Target, thioredoxin domain-containing protein from Pseudomonas: MTLQSVDASTFEAVVLKSSVPVIVLFSDESKKSSKNMTSSLETAAEDQGSKIKVVNKALDKSGPIEKNPAYDVQSAPTTLFFKNGKLERTIVGFYNYSDVFKAWVDELAKA

Starting antibody Fv, numbered sequentially along each chain: VH: EVQLVESGGNLVQPGGSLRLSCEVSGFTVSDYHMSWVRQAPGQGLEWLSIIYDDGNIVYAESVKDRFTISRPDSKNTLYLQMNSLRAEDTGTYFCARYKVSGYLGMDVWGQGTTVTVSS VL: DIQMTQSPSSLSASVGDRVTITCQASQDIKKDVNWYQQKPGKAPKLLIYGTSNLHTGVSSKFSGSGSGTHFTLTISSLQPEDIATYYCQQYYSPRLSFGGGTKVEIK

Backbone model:
Amino acid sequence: MTLQSVDASTFEAVVLKSSVPVIVLFSDESKKSSKNMTSSLETAAEDQGSKIKVVNKALDKSGPIEKNPAYDVQSAPTTLFFKNGKLERTIVGFYNYSDVFKAWVDELAKA
Amino acid sequence: EVQLVESGGNLVQPGGSLRLSCEVSGFTVSDYHMSWVRQAPGQGLEWLSIIYDDGNIVYAESVKDRFTISRPDSKNTLYLQMNSLRAEDTGTYFCARYKVSGYLGMDVWGQGTTVTVSS
Amino acid sequence: DIQMTQSPSSLSASVGDRVTITCQASQDIKKDVNWYQQKPGKAPKLLIYGTSNLHTGVSSKFSGSGSGTHFTLTISSLQPEDIATYYCQQYYSPRLSFGGGTKVEIK
Repeated sequence: MTLQSVDASTFEAVVLKSSVPVIVLFSDESKKSSKNMTSSLETAAEDQGSKIKVVNKALDKSGPIEKNPAYDVQSAPTTLFFKNGKLERTIVGFYNYSDVFKAWVDELAKA
Repeated sequence: EVQLVESGGNLVQPGGSLRLSCEVSGFTVSDYHMSWVRQAPGQGLEWLSIIYDDGNIVYAESVKDRFTISRPDSKNTLYLQMNSLRAEDTGTYFCARYKVSGYLGMDVWGQGTTVTVSS
Repeated sequence: DIQMTQSPSSLSASVGDRVTITCQASQDIKKDVNWYQQKPGKAPKLLIYGTSNLHTGVSSKFSGSGSGTHFTLTISSLQPEDIATYYCQQYYSPRLSFGGGTKVEIK
């Protein structure tokens, strides 16, 4: 149910060096849209099972991960898809786990 | 009956400011992602900013820190505040509504309002 | 930011011709391309979304294809009402971008 948390010190090991694709939610618990996106990603994790890993990172706008020019995470919720240590997709805002967002997750999960 | 009407375009000096309005009818502005897109005379389309239905905002690098998109809840209107205007900001400014989908296609557009930045 | 390069920048064709317009992305953008038509003096109009899906009310003479970095819009039989400038737009990045446009005219 609750997503695994990562921070700047664990990001490389948990996300970049993962043997399965990883979805990272940059979150802010005070925002309704971030809570809604958390729920969508919990559903995605349940649906995909061991094909993907879904993790949560509290947004730190000044943090080294967020400020990395390749990621440039400016707001919560922002969701990054990683596969083989490479950024595959950036999604800003809340999406229900259905239609186009589910199709994006299904694509990421393919072997 | 869905309609977007831009206004506020004017002649303005370099360094000046201008606020564009996009009055919305037939839907609630906060239920949709919304954007401003501009077109310089004789040139192509340039995307400027999106405000998502959940309030998240993204700007094009060219206008980041100078332009501010907003949609106050009480007015059913989209705004673009433009500061520190330059000659290259001259053009027609459109507001656009996104499809209800993740494809980020802009399916409803206004007629545009013209901004001229000239000394 | 992702650059979208359209070619040709302009073209002239006869009524009834099949017309193909291309769009090249500066990086792999999967299938995340939309296409627009803009007639002179008018606002743009959405034609195709997600590479190949026809927007409601758009003629089936328009079709789109592609993936990765190469995308095409095809007009199966060019008619006078198709005189316009056509734009691709990527949405792979949160910073959206348009191609430079392709102006289509009748000989």

All structures and effects described here come from computational prediction and may not reflect real binding.

## Mutant 1

VL Tyr92Ser/Arg95Asp alters CDR-L3 of the starting design, the initial parent. VL Tyr92 hydrogen-bonds to the backbone of target Glu88 and rests against Arg89, while VL Arg95 has no persistent contact. Predicted binding by this mutant trails that of the parent by a wide margin. No reliable pose emerges. Lost packing on the target strand or the charge reversal could be responsible.

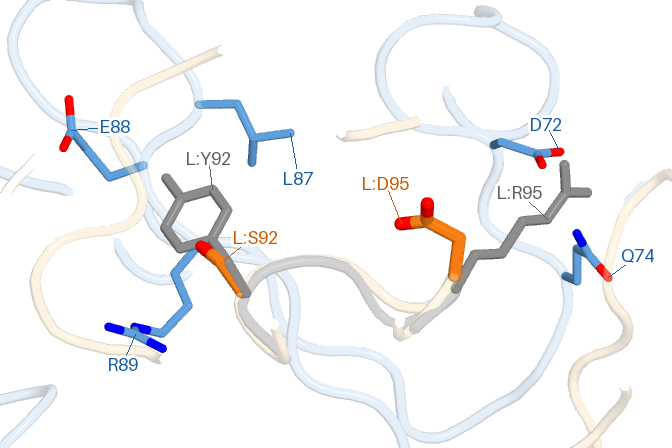
VL Tyr92Ser/Arg95Asp overlaid on the parent pose near target Glu88 and Arg89, with old side chains gray, new ones orange and target residues blue. Throughout, dashed lines are the polar contacts of just the one model drawn; the text follows the consensus of the predictions, so the two can differ.

## Mutant 2

VH Tyr52Phe/Tyr103His replaces a CDR-H2 tyrosine lying against target Val92 and a CDR-H3 tyrosine lying against target Val100. In the presence of these mutations, modelled binding appears essentially unaffected. Both new rings keep the same partners, suggesting that neither hydroxyl is needed. The parent is retained.

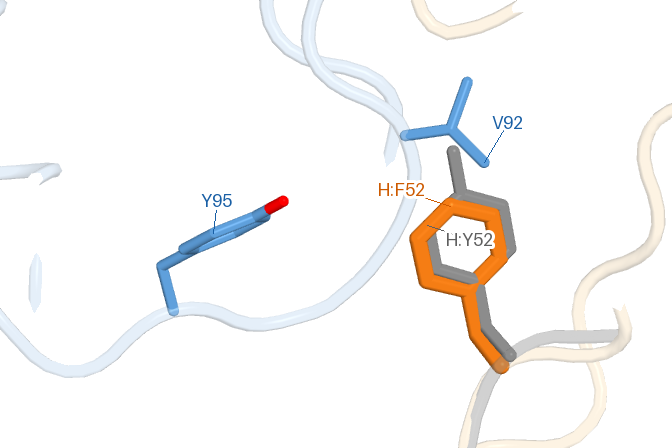
VH Tyr52Phe with target Val92 and Tyr95.

## Mutant 3

VH Tyr103Leu/VL Tyr91Ser removes the rings that meet target Val100 and Trp104, respectively, both in a helix. Relative to the parent, the pair weakens the predicted association. The mutant has no dependable pose. Poorer coverage of this hydrophobic patch is a plausible cause, although the two mutations cannot be separated.

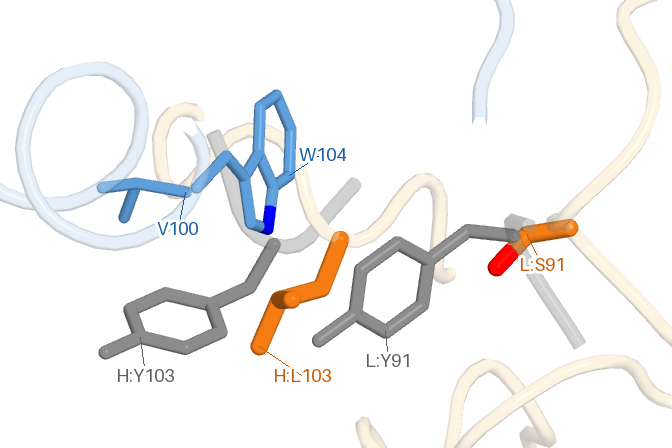
VH Tyr103Leu/VL Tyr91Ser with target Val100 and Trp104.

## Mutant 4

VH Tyr52Leu/VL Asp32Lys changes the ring on target Val92 and the CDR-L1 aspartate that forms a salt bridge with target Arg89. Against the parent, the mutant is predicted to lose heavily on binding. Its placement is uncertain. Lysine would confront the target arginine with a like charge, though the leucine may also contribute.

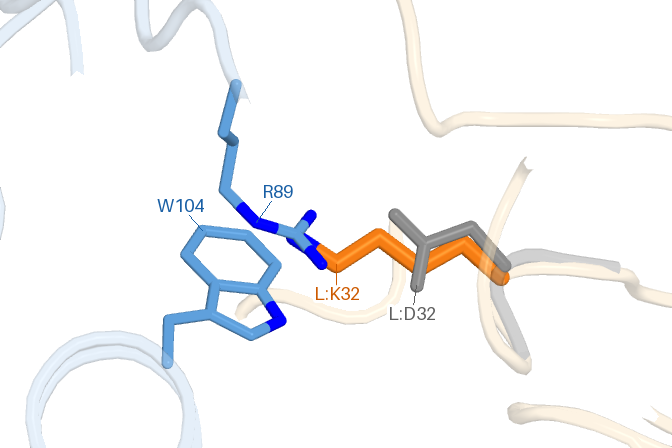
VL Asp32Lys overlaid on the parent pose, with target Arg89 and Trp104.

## Mutant 5

VL Asp32Asn alone turns the salt-bridge partner of target Arg89 into an amide. Computed binding falls far behind that of the parent, and no convincing pose is found. Asparagine preserves size and can still form hydrogen bonds, so the negative charge itself appears to matter.

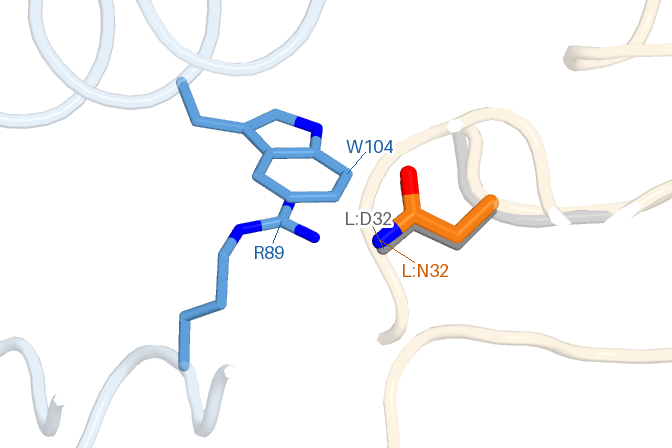
VL Asp32Asn overlaid on the parent pose, with target Arg89 and Trp104.

## Mutant 6

VH Gly102Asp/VL Tyr92Trp modifies a CDR-H3 glycine that grazes target Tyr95, Val100 and Trp104, and the tyrosine beside target Glu88 and Arg89. With these mutations, predicted binding appears about the same, and the parent stays.

VH Asp102 packs against the residues that glycine only approached. VL Trp92 keeps the backbone hydrogen bond but now lies on target Leu87 and Glu88. Contacts also form with target Asp72 and Gln74, while VH Asp54 loses its hydrogen bond to target Ser33 and VH Tyr103 leaves target Val100. Gains and losses may cancel.

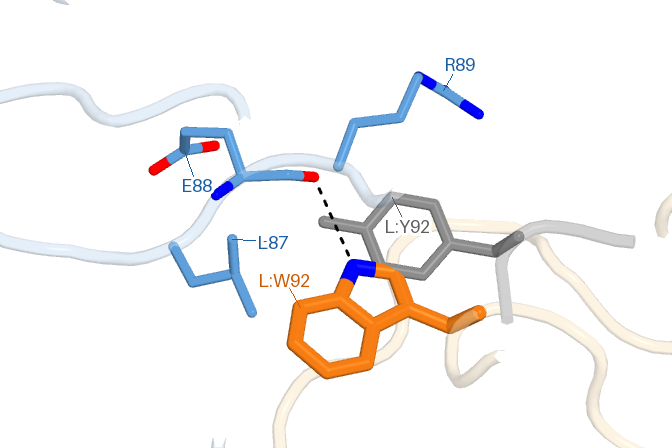
VL Tyr92Trp with target Leu87, Glu88 and Arg89.

## Mutant 7

VH Tyr52Arg/Leu104Val replaces the ring on target Val92 and a CDR-H3 leucine that only brushes target Tyr95. Relative to the parent, the pair strengthens the predicted association and is carried forward.

VH Arg52 hydrogen-bonds to the backbone of target Val92 and Phe94 and to Tyr95, lying along Val92, Gly93 and Tyr95. VH Val104 settles against target Val100. VH Asp54 and Asn56 shift toward target Phe94 and Gly93, giving up hydrogen bonds to Ser33 and Ser75. A long hydrogen-bond donor probably suits the loop's exposed carbonyls, but this mutant cannot apportion the credit.

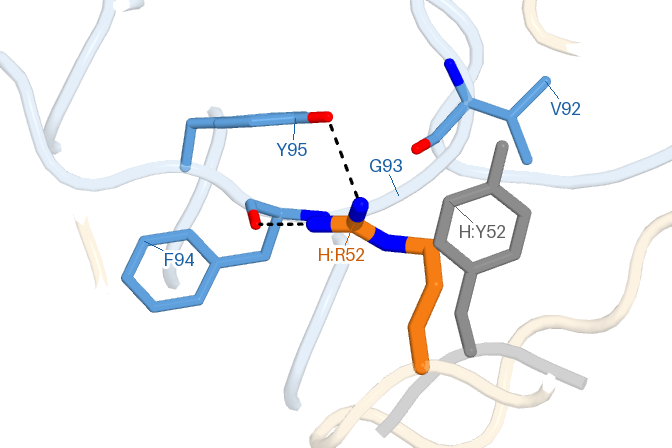
VH Tyr52Arg with target Val92, Gly93, Phe94 and Tyr95.

## Mutant 8

VL Tyr92Met exchanges the tyrosine that bonds to the target Glu88 backbone and leans on Arg89. Against the parent, it likely wins on predicted binding, and it becomes the new parent. Methionine keeps the Arg89 packing without the hydrogen bond, and VH Asn56 gains a hydrogen bond to target Ser33. A flexible nonpolar chain may fit the aliphatic stem of Arg89 better than a rigid ring does.

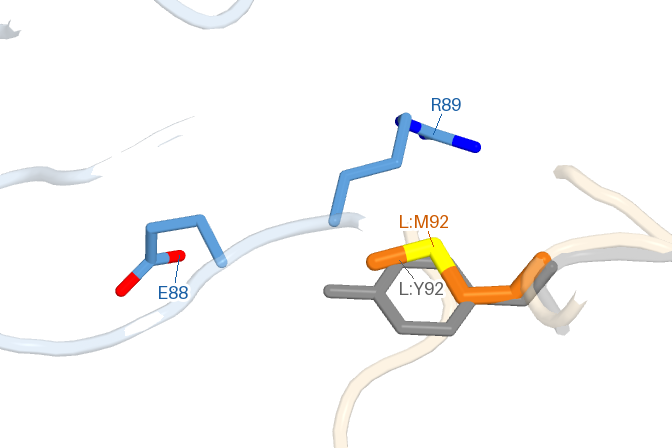
VL Tyr92Met with target Glu88 and Arg89.

## Mutant 9

VH Gly102Arg/VL Lys30Tyr changes the glycine, now skimming target Asp99 and Val100, and a CDR-L1 lysine. That lysine initially paired with target Glu88 but in this parent rests on Glu107. Predicted binding by the mutant surpasses that of the parent, and both mutations are kept.

VL Tyr30 covers target Trp104 and Glu107, and VH Val100 gains packing on target Tyr95. VH Arg102 makes only marginal contact with target Asp99. Aromatic packing on the helix is the more visible explanation, but neither mutation is tested alone.

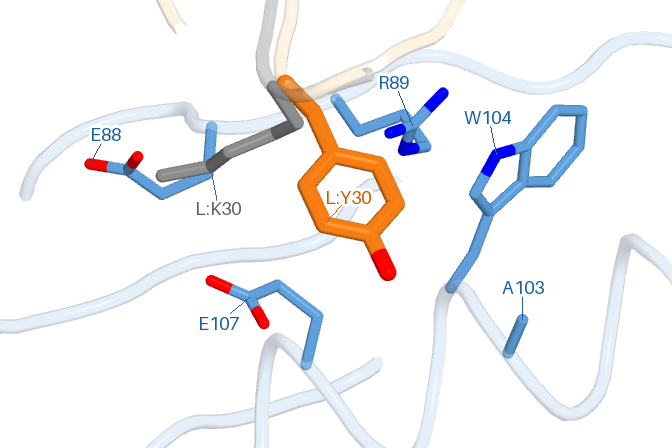
VL Lys30Tyr with target Glu88, Arg89, Ala103, Trp104 and Glu107.

## Mutant 10

VH Asp54Tyr/Val104Leu enlarges two residues. VH Asp54 sits against target Ser33 and Phe94 and hydrogen-bonds to the Phe94 backbone, while VH Val104 touches target Val100. In the presence of this pair, modelled binding appears greatly diminished. No pose is well defined. Tyrosine may crowd the target loop, and the restored leucine may also play a part.

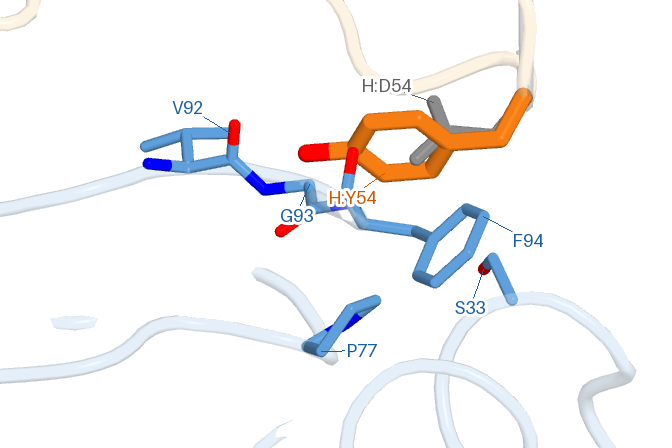
VH Asp54Tyr overlaid on the parent pose, with target Ser33, Gly93 and Phe94.

## Mutant 11

VH Arg52Gly/Arg102Tyr replaces the arginine bonded along target Val92 to Tyr95 and the one at the edge of target Asp99. Relative to the parent, the pair weakens the computed association. VH Gly52 makes no lasting contact, and VH Tyr102 only skims target Asp99 and Val100. Loss of the loop hydrogen bonds is the likelier cause.

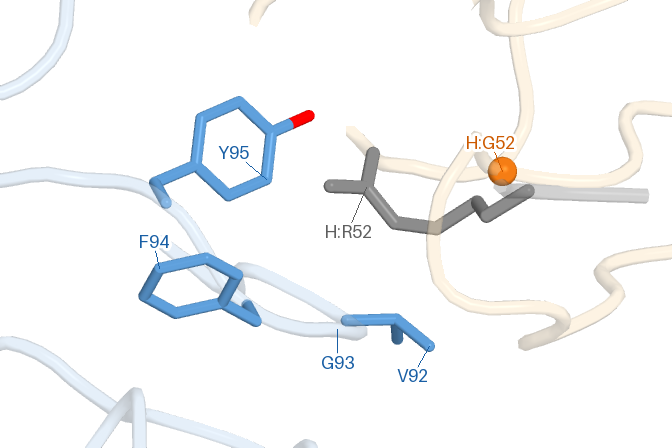
VH Arg52Gly with target Val92, Gly93, Phe94 and Tyr95.

## Mutant 12

VH Asn56Ser/VL Pro94Ile alters a CDR-H2 asparagine that hydrogen-bonds to target Lys31 and touches Gly93, and a CDR-L3 proline seated on target Thr90 and Val92. Against the parent, the mutant is expected to lose substantially on binding.

VH Ser56 scarcely reaches target Gly93, VL Ile94 retains only target Val92, and VL Tyr30 leaves target Trp104. New contacts from VH Val104 to target Trp104 and from the VL Met92 backbone to target Arg89 apparently do not compensate. Serine may be too short, or proline may be needed to shape its loop.

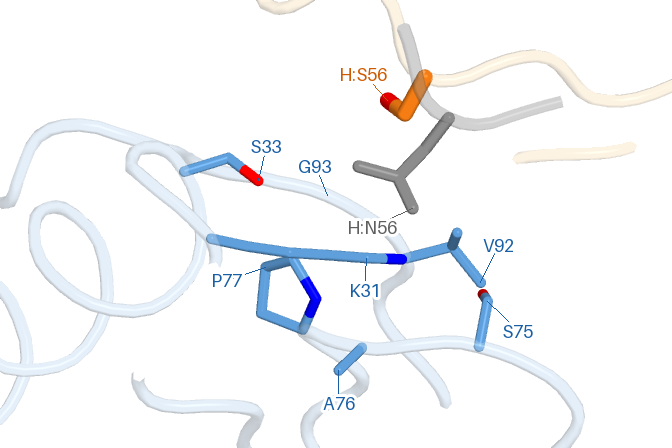
VH Asn56Ser with surrounding target residues, including Lys31, Ser33 and Gly93.

## Mutant 13

VH Asn56Lys/Tyr103Arg places positive charges at the asparagine facing target Lys31 and Gly93 and at a tyrosine that no longer contacts the target consistently. Modelled binding trails far behind that of the parent. The complex has no trustworthy pose. Repulsion from target Lys31 or crowding is plausible, though the arginine could also disturb CDR-H3.

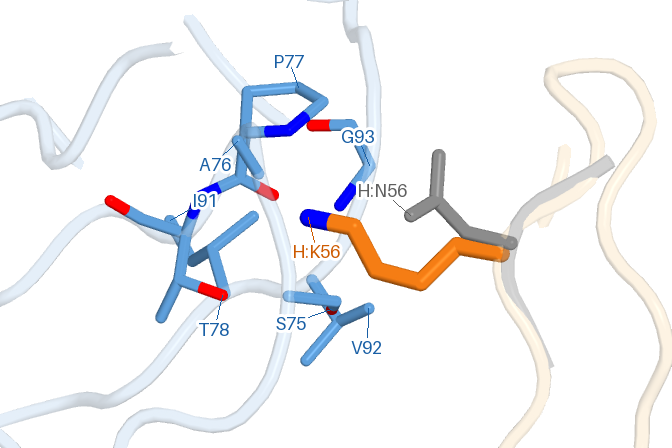
VH Asn56Lys overlaid on the parent pose, with target residues including Ser75, Pro77, Val92 and Gly93.

## Mutant 14

VH Arg52Tyr/Asp54Glu restores the original tyrosine and lengthens the aspartate, changing two residues that hydrogen-bond to the target Phe94 backbone. With these mutations, predicted binding appears sharply diminished. VH Tyr52 touches only target Val92, and VH Glu54 packs against target Ser33 and Phe94 without the hydrogen bond. Packing by VH Asn56, VH Val58 and VL Tyr30 is also lost, suggesting a wider loosening.

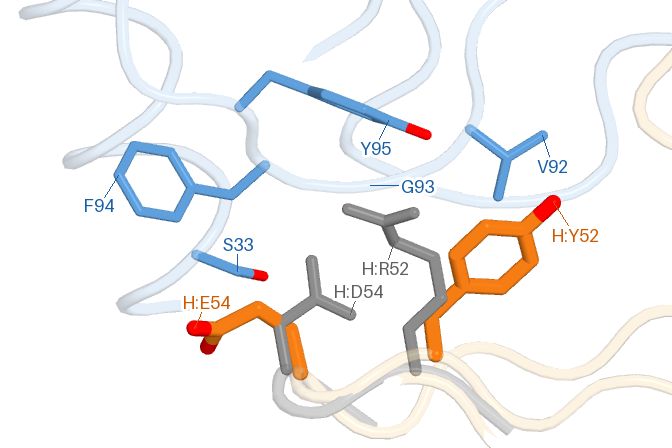
VH Arg52Tyr/Asp54Glu with target Ser33 and Val92 to Tyr95.

## Mutant 15

VH Arg52Asp reverses the charge of the residue spanning target Val92 to Tyr95. Relative to the parent, it severely weakens the predicted association. No stable placement is obtained. A short carboxylate cannot donate hydrogen bonds and is probably ill suited to the backbone carbonyls here.

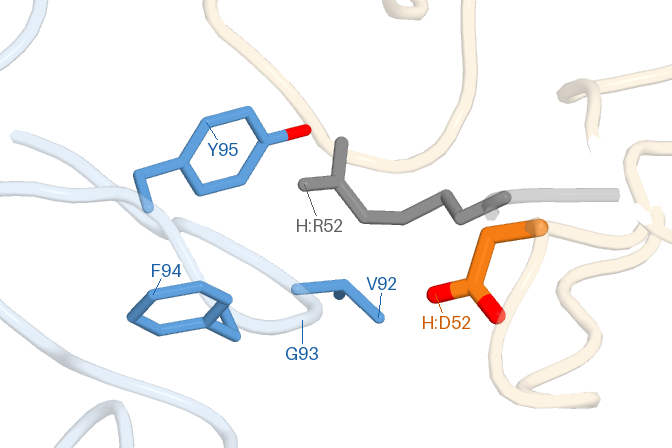
VH Arg52Asp overlaid on the parent pose, with target Val92 to Tyr95.

## Mutant 16

VH Arg52Tyr alone reverts the arginine that bonds to target Val92, Phe94 and Tyr95. Against the parent, it is predicted to lose by a large margin. Tyrosine again meets only target Val92. VH Asp54 gains contact with target Gly93 as VH Asn56 loses it, and VL Tyr30 and Asp32 both disengage from target Trp104. This isolates the importance of VH Arg52, which appears to steady both chains on the target. The reversion could also suffice to explain mutant 14.

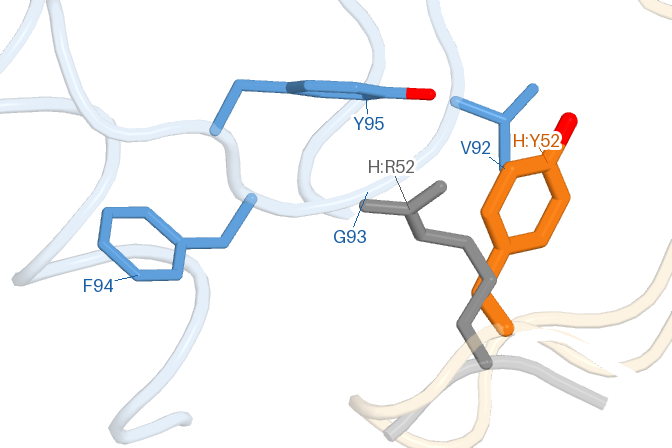
VH Arg52Tyr with target Val92, Gly93, Phe94 and Tyr95.

## Final design and target preferences

Mutant 9 is the best design, carrying VH Tyr52Arg/Gly102Arg/Leu104Val and VL Lys30Tyr/Tyr92Met. Its interface is modelled with confidence, and its predicted binding is far better than that of the starting design.

Final sequence: VH: EVQLVESGGNLVQPGGSLRLSCEVSGFTVSDYHMSWVRQAPGQGLEWLSIIRDDGNIVYAESVKDRFTISRPDSKNTLYLQMNSLRAEDTGTYFCARYKVSRYVGMDVWGQGTTVTVSS VL: DIQMTQSPSSLSASVGDRVTITCQASQDIYKDVNWYQQKPGKAPKLLIYGTSNLHTGVSSKFSGSGSGTHFTLTISSLQPEDIATYYCQQYMSPRLSFGGGTKVEIK

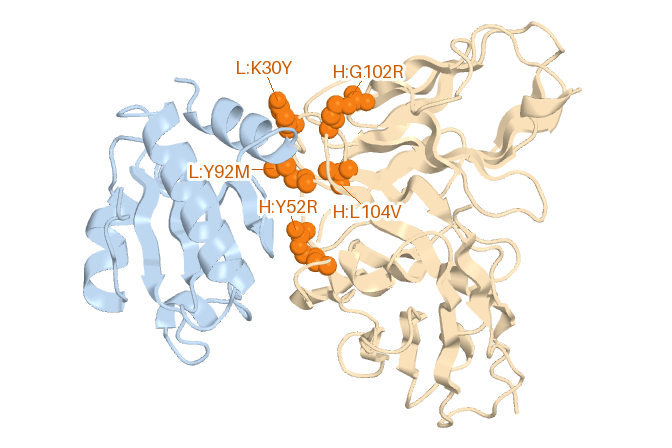
The final complex, with the target pale blue, the binder pale orange and side chains that differ from the start as orange spheres.

Single mutations give the clearest guidance. The predictions favor arginine at VH 52, donating hydrogen bonds to the target segment from Val92 to Tyr95. They also favor aspartate at VL 32, paired with target Arg89 and bonded to Trp104, and flexible, nonpolar methionine at VL 92 against Arg89.

Paired mutations give more tentative support for tyrosines at VL 30 and 91 on target Trp104, valine at VH 104 on target Val100, and proline at VL 94 on target Thr90 and Val92. Compact polar residues, VH Asp54 and Asn56, appear to suit the target loops around Phe94 and Lys31. VH 102 is peripheral in the final model.

The predictions disfavor replacing VH Arg52 with an acidic or aromatic residue and removing the charge of VL Asp32. Less certainly, they argue against glycine at VH 52, larger residues at VH 54, serine or lysine at VH 56, and serine at VL 91 or 92.